Interviewer: The target is a fimbrial protein from Gammaproteobacteria: MKKKATYKVASLGFFALMMASTMMDAQGSVQMQGSIIETACAIDVGSRDQTIDMGSLALTQIHRDGQGPVRPFVIRLVNCVLERQNPDKPNWQYFRVTFDGPHDHGLFGVNGQAKGVGLQIQRDDDGEIALPGQVMSVQTLTRGTRDLTYQLRLVANHDALAAGQYYSQLRFKLDYE

The starting minibinder is: MKLKLTEEEKKKFREEFDKTPWGPDGAYLLQENGSLEIDLDLTDEEFEELKKVVSEGQKELVEEYRRKKRQ

Backbone model:
């Protein structure tokens, strides 16, 4: 009779159960998600998450001029098509951009220690001012690659000024028609 | 070219926008490293104008900066 051989078999079985549990947890965590929502363009990867360095601005400049210097930014649209996947639907013709973020009386609000200021986004093509959470006027869709250029600037909101650091997080989306 | 939106259209867009998830891949625009700074080289006239427009809590800071500059 071999009494100790039984112990070694049980120990190996215990280790095997630990490996199986790890595999099941990893498989159970994996999910595939996809969007079936049809869009006319993709947003270029570099445009989907942008960081803009606003730099330093003197209080006297914002008081005197009402605004700081322009920081341009671009939303690059790529692979734009006019034809829909369903041929019974009319071609894409237009798109609209919406910006949203903190609201400050028609400006995009800032966080931090600075006061008396907000951010303004102006469309370069025609000078239309973006309002937080409100869709901008329609633009004509074109094939291929399209760069949408905007001007970002700090603007007085006419509250009392305070020196300090500031930052903001804004978001945007496109809708096609 | 589309005409100005009516007030009803604006309300509808805001309501629809508020209900729409922008998704886990939402597009973002971050503003970082912004600073408003107190000028050190002001004339007396510029300094008095600045004091009129700064918040009450910042008036003492502006005065302190002015005193240090004169030393």
């Amino acid at each position: 009779m071999k009494k100790k051989a039984t112990y070694k078999v049980a120990s190996l079985g215990f280790f095997a159960l630990m490996m199986a549990s790890t595999m099941m947890d990893a498989q159970g965590s994996v999910q595939m998600q996809g969007s079936i929502i049809e869009t006319a363009c993709a947003i270029d990867v570099g445009s989907r998450d942008q960081t803009i360095d606003m730099g330093s601005l003197a209080l006297t400049q914002i008081h005197r001029d009402g605004q700081g210097p322009v920081r341009p930014f671009v939303i690059r649209l790529v692979n734009c098509v006019l034809e829909r996947q369903n041929p019974d639907k009319p071609n894409w013709q237009y798109f609209r951009v919406t910006f949203d973020g903190p609201h400050d009386h028609g400006l995009f609000g800032v966080n931090g220690q600075a006061k008396g200021v907000g951010l303004q986004i102006q469309r370069d093509d025609d000078g239309e001012i973006a309002l937080p959470g409100q869709v901008m006027s329609v633009q004509t869709l074109t094939r291929g690659t399209r760069d949408l250029t905007y001007q970002l600037r700090l603007v007085a909101n006419h509250d009392a000024l305070a020196a300090g650091q500031y930052y903001s997080q804004l978001r945007f989306k496109l809708d096609y028609e | 070219m589309k005409l100005k939106l009516t007030e009803e259209e604006k309300k509808k867009f805001r309501e629809e926008f508020d209900k729409t998830p922008w998704g886990p891949d939402g597009a973002y625009l971050l503003q970082e490293n912004g600073s408003l700074e107190i000028d050190l080289d002001l004339t007396d006239e510029e300094f008095e104008e600045l004091k009129k427009v700064v918040s009450e809590g910042q008036k003492e800071l502006v005065e302190e900066y002015r005193r240090k500059k004169r030393q």

Designer: All structures and binding outcomes here are computed predictions, not measurements.

Interviewer: What would you expect from the binder mutations Gln31Tyr and Leu36Tyr?

Designer: Weaker binding, likely. Gln31 normally nestles against target Met54, Leu119 and Leu152, and Leu36 against target Leu57, Leu59 and Val117. Two rings may crowd these sites, but the variant has no reliable pose to show it. The starting design remains the incumbent, the base for each step until something beats it.

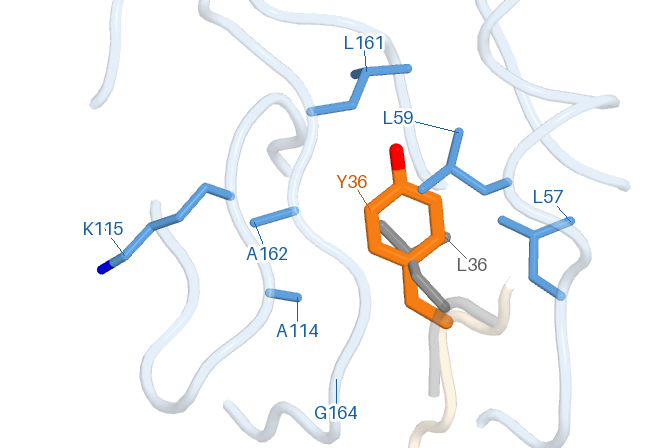
Leu36Tyr, with the old side chain gray, the new one orange, and target residues including Leu57 and Leu59 blue. Dashes in these pictures mark polar contacts in a single prediction; the discussion ignores those that don't recur across predictions.

Interviewer: How do Leu30Glu, Glu32Asp and Asn33Asp alter recognition?

Designer: Predicted recognition worsens sharply. The original residues form backbone hydrogen bonds along target Gln50 to Gly55. The new arrangement is uncertain, but aspartate suits strands poorly, and target Asp53 may repel the added charge.

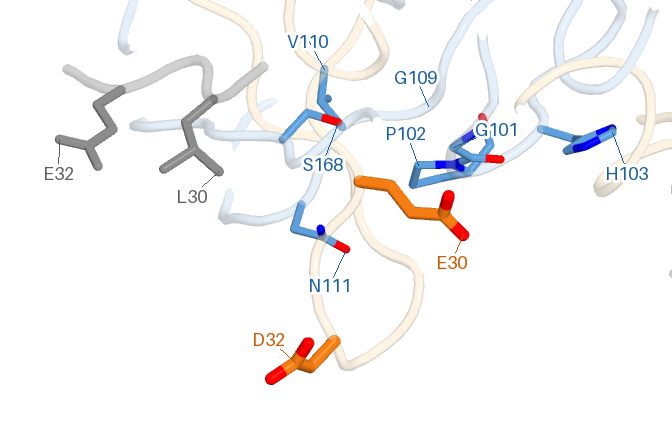
Glu32Asp and Leu30Glu overlaid on the earlier pose, with target His103 and Ser168.

Interviewer: What consequence do Asp25Glu and Leu36Ala have?

Designer: Essentially none for predicted binding. Alanine keeps target Leu59 and the backbone bond to Gly164 but gives up leucine's other packing. Binder Val54 now meets target Leu161, perhaps compensating, while position 25 stays peripheral. The incumbent stands.

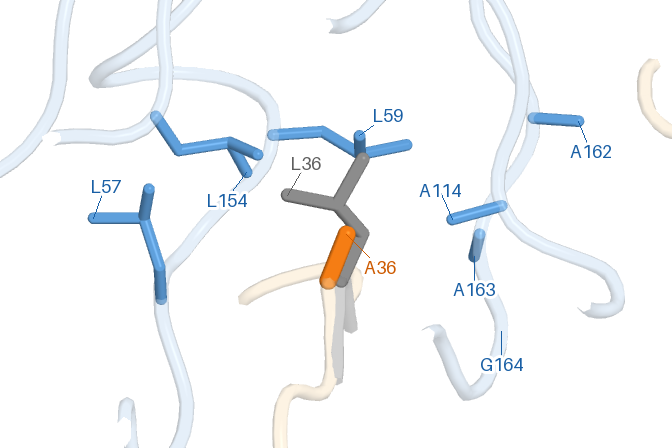
Leu36Ala with target Leu57, Leu59 and Gly164.

Interviewer: Is binding lost with Ala27Glu and Leu36Tyr?

Designer: Yes, predicted binding declines. Ala27 lies against target Arg48 and Phe172, where a partly buried charge could be costly. Without a dependable structure, I can't separate that from the tyrosine's effect.

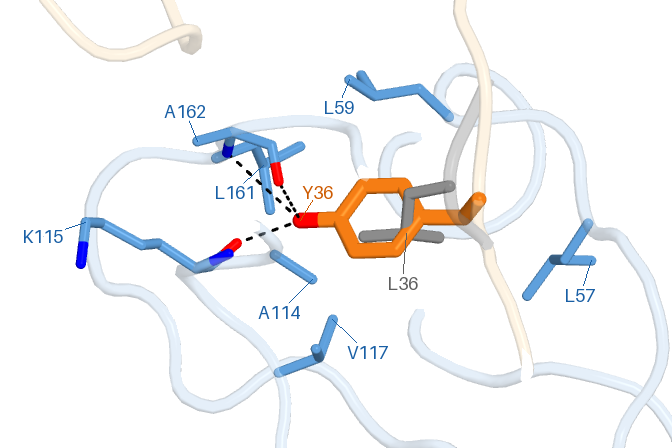
Leu36Tyr with target Leu59, Ala114 and Val117.

Interviewer: What would you expect from Ala27Arg and Glu37Arg?

Designer: Much weaker binding, probably. Arg27 would bring positive charge near target Arg48, and Arg37 replaces a hydrogen-bond partner of target Ser56. Either might hurt, though the variant's placement is unresolved.

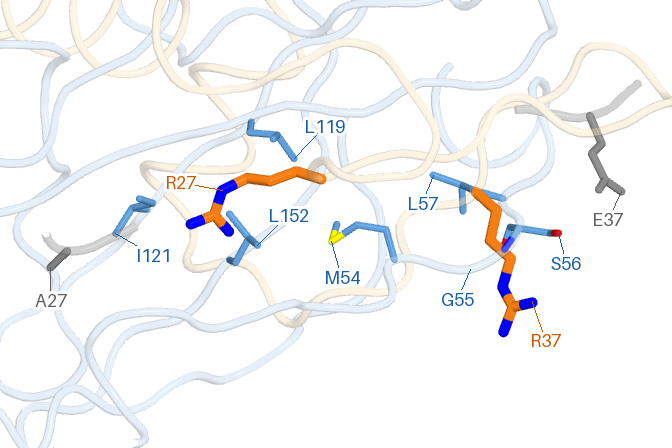
Glu37Arg and Ala27Arg overlaid on the earlier pose, with target Ser56 and Leu119.

Interviewer: How do Leu5Phe, Ala27Leu and Leu36Tyr alter recognition?

Designer: Modelled recognition is about unchanged, so none is kept. Tyr36 fits the pocket here and hydrogen-bonds to the backbone of target Lys115 and Ala162, while Phe5 reaches target Tyr167. However, the binder's first strand loses backbone bonds to target Gln50, Met54 and Phe172, which may cancel those gains.

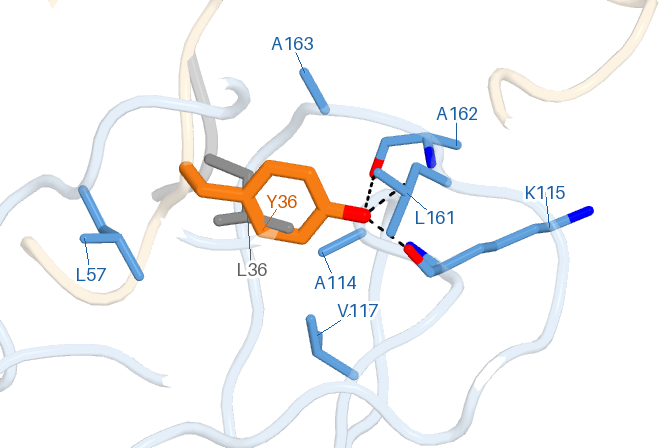
Leu36Tyr with target Lys115, Val117 and Ala162.

Interviewer: What follows from Leu29Tyr, Gln31Glu and Gln58Ile?

Designer: Predicted binding becomes far weaker, with no trustworthy pose. Leu29 ordinarily sits among target Ile52, Phe73 and Leu170, and Gln58 bonds to the backbone of target Ala163. Crowding at 29, buried charge at 31 and losing that bond are all plausible causes.

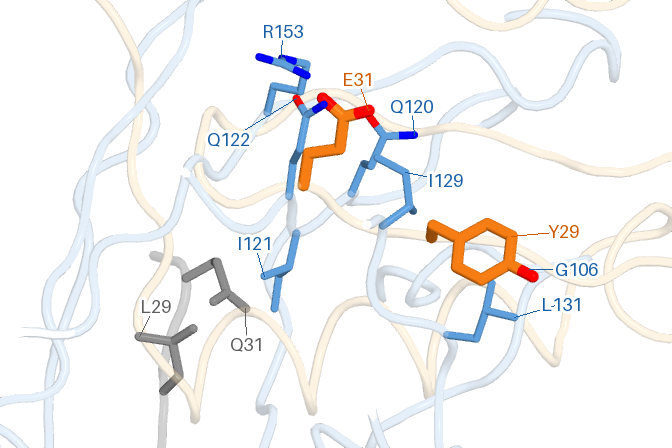
Gln31Glu and Leu29Tyr overlaid on the earlier pose, with target Ile121 and Arg153.

Interviewer: Is binding lost with Phe13Ser, Asp39Glu and Val54Arg?

Designer: Yes, it is predicted to decline. Of the three, only Asp39 has a firm contact, a hydrogen bond to target Thr60. Removing Phe13 might loosen the binder's own fold, but the complex is too uncertain to tell.

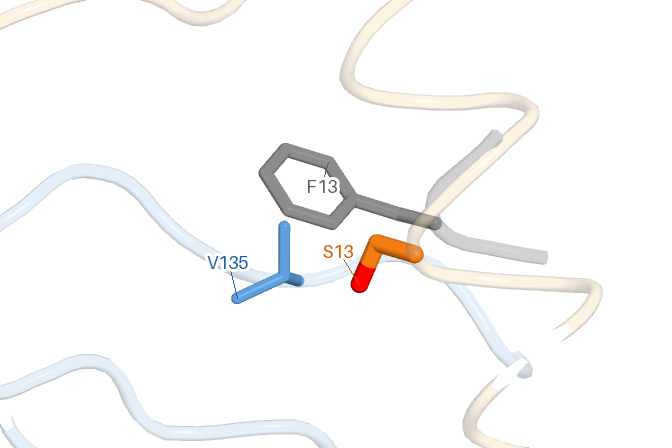
Phe13Ser with target Val135.

Interviewer: What would you expect from Leu36Trp alone?

Designer: Weaker binding, likely. No convincing pose emerges, but I infer that a pocket accepting leucine, and in some combinations alanine or tyrosine, struggles with tryptophan's double ring.

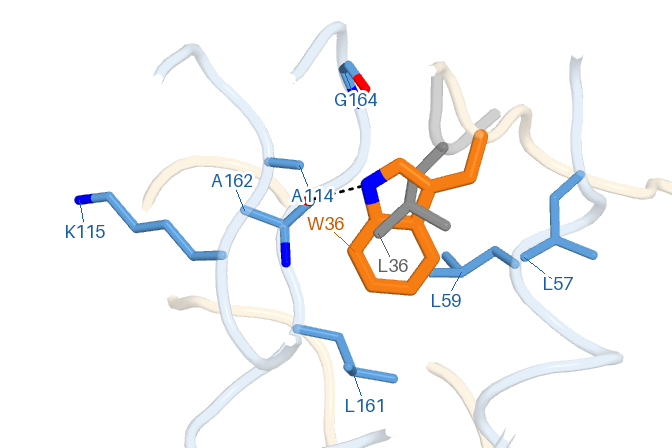
Leu36Trp with target Leu57, Leu59 and Leu161.

Interviewer: How do Leu5Met, Phe17Arg and Leu50Glu alter recognition?

Designer: Predicted recognition stays about level. Met5 reaches target Tyr167 and Gln169, Arg17 forms a salt bridge with target Asp49, and Glu50 adds a hydrogen bond to target Thr60. The polar contacts may only repay the cost of shedding water. The starting design is still the incumbent.

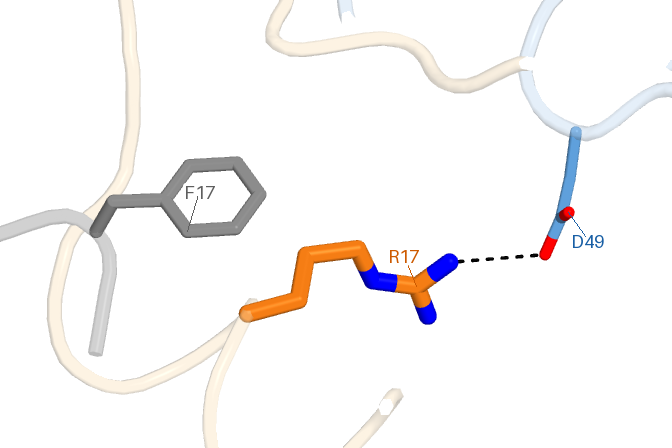
Phe17Arg with target Asp49, the old binder overlaid on the new pose.

Interviewer: What consequence does Ala27Leu have by itself?

Designer: Next to none for computed binding, so it isn't kept. Leucine retains alanine's contacts with target Arg48 and Phe172 and adds Ile43, but extra hydrophobic bulk apparently buys little here.

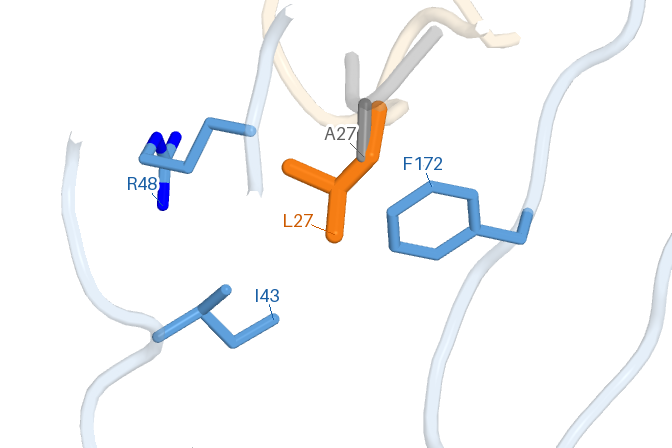
Ala27Leu with target Ile43, Arg48 and Phe172.

Interviewer: Is binding lost with Ala27Gly?

Designer: No, predicted binding improves. Glycine gives up side-chain packing but keeps the backbone bond to target Phe172. Binder Asp25 gains a backbone bond to target Leu174, and binder Thr20 one to target Arg171, although binder Leu29 loses some packing. Removing the methyl may let the preceding loop settle closer. This becomes the incumbent.

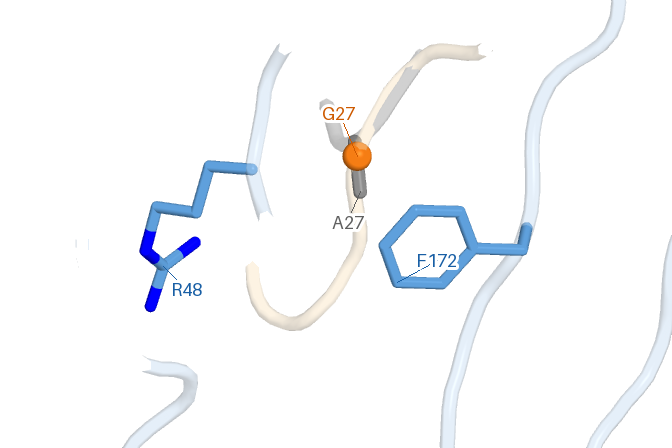
Ala27Gly with target Arg48 and Phe172.

Interviewer: What would you expect from adding Leu30Phe and Glu37Ile?

Designer: Stronger binding, probably. Phe30 meets the same target residues as leucine, Thr51 and Gln169, perhaps covering them more fully. Ile37 stays against target Ser56 and adds Ala58. Both side chains suit strands, and this step doesn't separate their effects. Both carry forward.

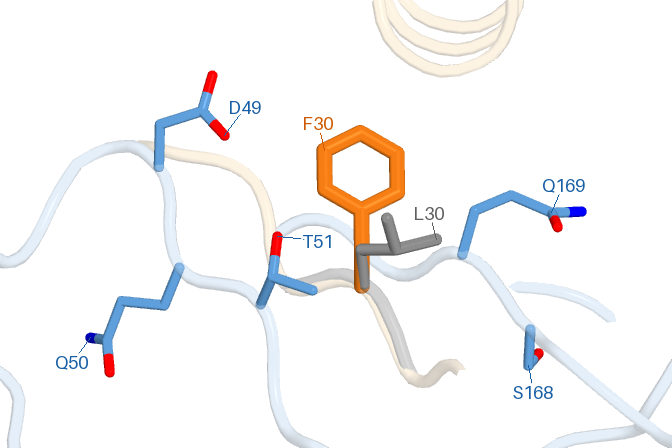
Leu30Phe with target Thr51 and Gln169.

Interviewer: How does Glu49Leu alter recognition?

Designer: Predicted recognition worsens. Either residue, on the binder's second helix, rests against target His63, so the contacts don't explain it. Glutamate may simply suit a polar neighbour better, and it stays.

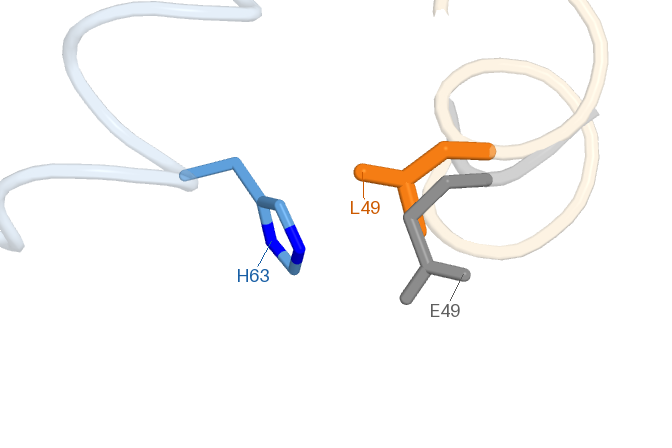
Glu49Leu with target His63.

Interviewer: What consequence do Thr20Glu and Gly34Tyr have?

Designer: Modelled binding becomes much weaker. Position 20 loses its backbone bond to target Arg171. Tyr34 adds packing against target Met54 and Tyr167, yet binder Gln31 loses target Leu170 and binder Leu36 loses target Leu154. The ring may lift the strand, though either mutation could be responsible.

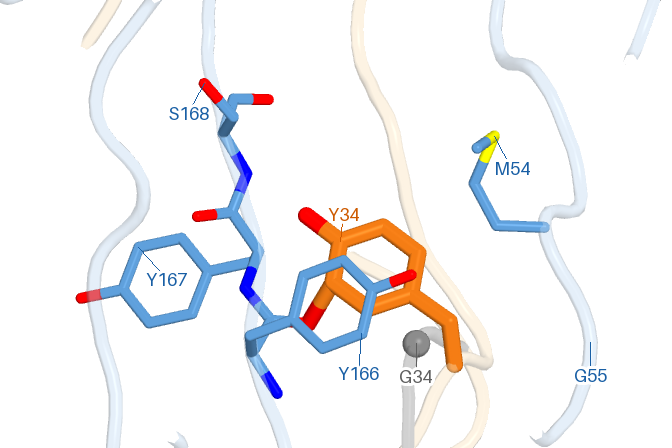
Gly34Tyr with target Met54, Tyr166 and Tyr167.

Interviewer: Is binding lost with Gly26Ala and Gln58Ile?

Designer: Yes, predicted binding falls steeply, leaving the pose in doubt. Gly26 bonds through its backbone to target Arg48, a geometry a methyl might disturb. Isoleucine also cannot supply glutamine's side-chain hydrogen bond to target Ala163.

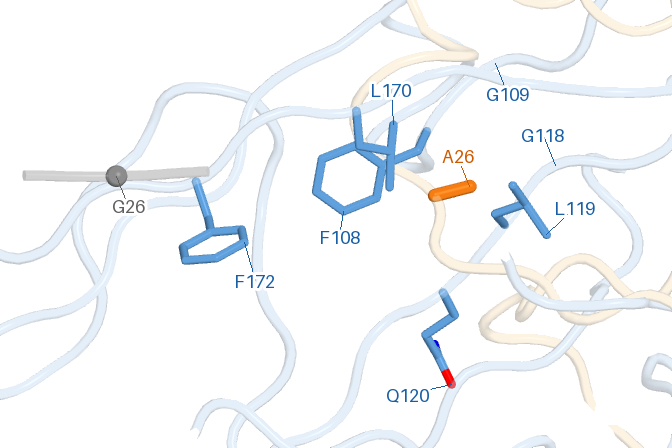
Gly26Ala overlaid on the earlier pose, with target Leu170 and Phe172.

Interviewer: What would you expect from Glu9Asp, Ile37Glu and Asp39Glu?

Designer: Stronger binding, probably. The restored Glu37 hydrogen-bonds to target Ser56, while position 39 shifts from target Thr60 to Ala58, which Ile37 had covered. Asp9 makes no lasting contact. Engaging both Ser56 and Ala58 this way may help, but no mutation is isolated. All three join the incumbent.

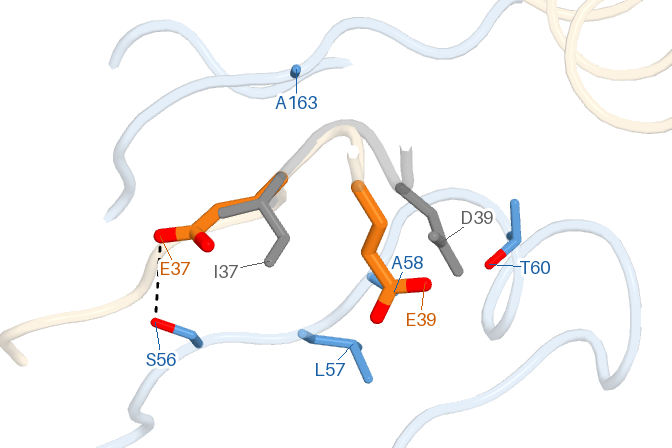
Ile37Glu and Asp39Glu with target Ser56, Ala58 and Thr60.

Interviewer: How do Arg14Ala and Asp25Glu alter recognition?

Designer: Predicted recognition worsens. Ala14 forfeits a salt bridge to target Asp49. Glu25 keeps its bonds to target Arg48 and Leu174 but leaves Thr39. Since Asp25Glu is tolerated in an earlier combination, I suspect the missing arginine, though the loop's contacts have changed since then.

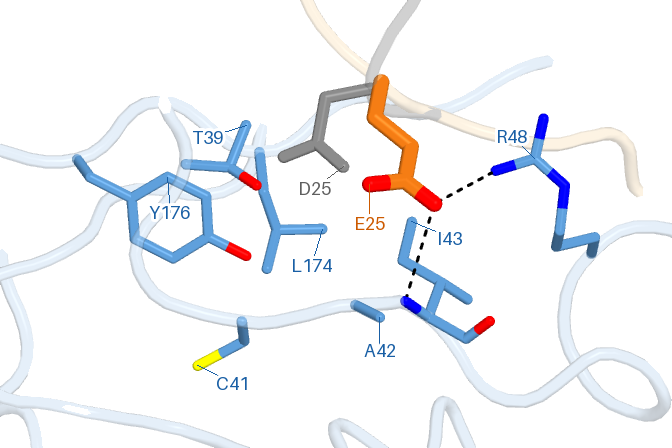
Asp25Glu with target Thr39, Arg48 and Leu174.

Interviewer: Which design ranks highest overall?

Designer: The one with Glu9Asp, Ala27Gly, Leu30Phe and Asp39Glu, predicted to bind far better than the start: MKLKLTEEDKKKFREEFDKTPWGPDGGYLFQENGSLEIELDLTDEEFEELKKVVSEGQKELVEEYRRKKRQ

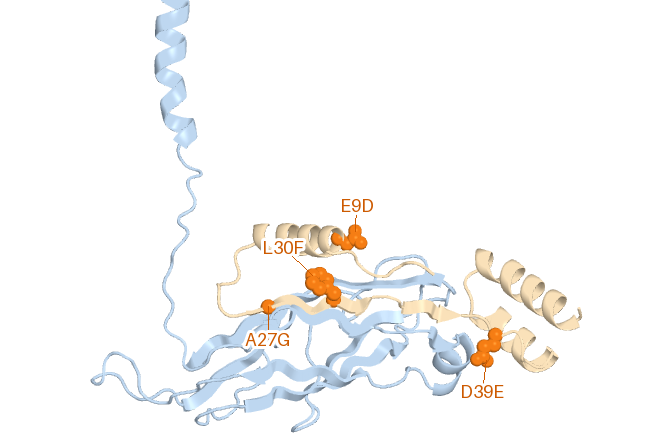
The final complex, target pale blue and binder pale orange, with side chains that differ from the start as orange spheres.

Interviewer: What does this target want from a binder?

Designer: The predictions favor an extended segment, binder residues 27 to 37, whose backbone pairs with target Arg48 to Leu59 on one side and Gly164 to Phe172 on the other. Binder Leu29, Gln31 and Leu36 fill the largely hydrophobic groove between them with uncharged, medium-sized side chains, although 36 allows some variation. Glycine is preferred at 27, the only gain traced to a single mutation.

Around that core, the best binder has phenylalanine at 30 and glutamates at 37, 39 and 49. It keeps Trp22 against target Arg171 and Lys173, Gln58 bonded to target Ala163, and salt bridges from Arg14 to target Asp49 and from Asp25 to target Arg48.

The predictions disfavor tryptophan at 36 and leucine at 49. On the less certain evidence of combined mutations, they also argue against charge at 27 or 31, an acidic run across 30 to 33, and replacing the glycines at 26 and 34. Extra side-chain contacts seem worth little unless the backbone pairing and groove packing survive.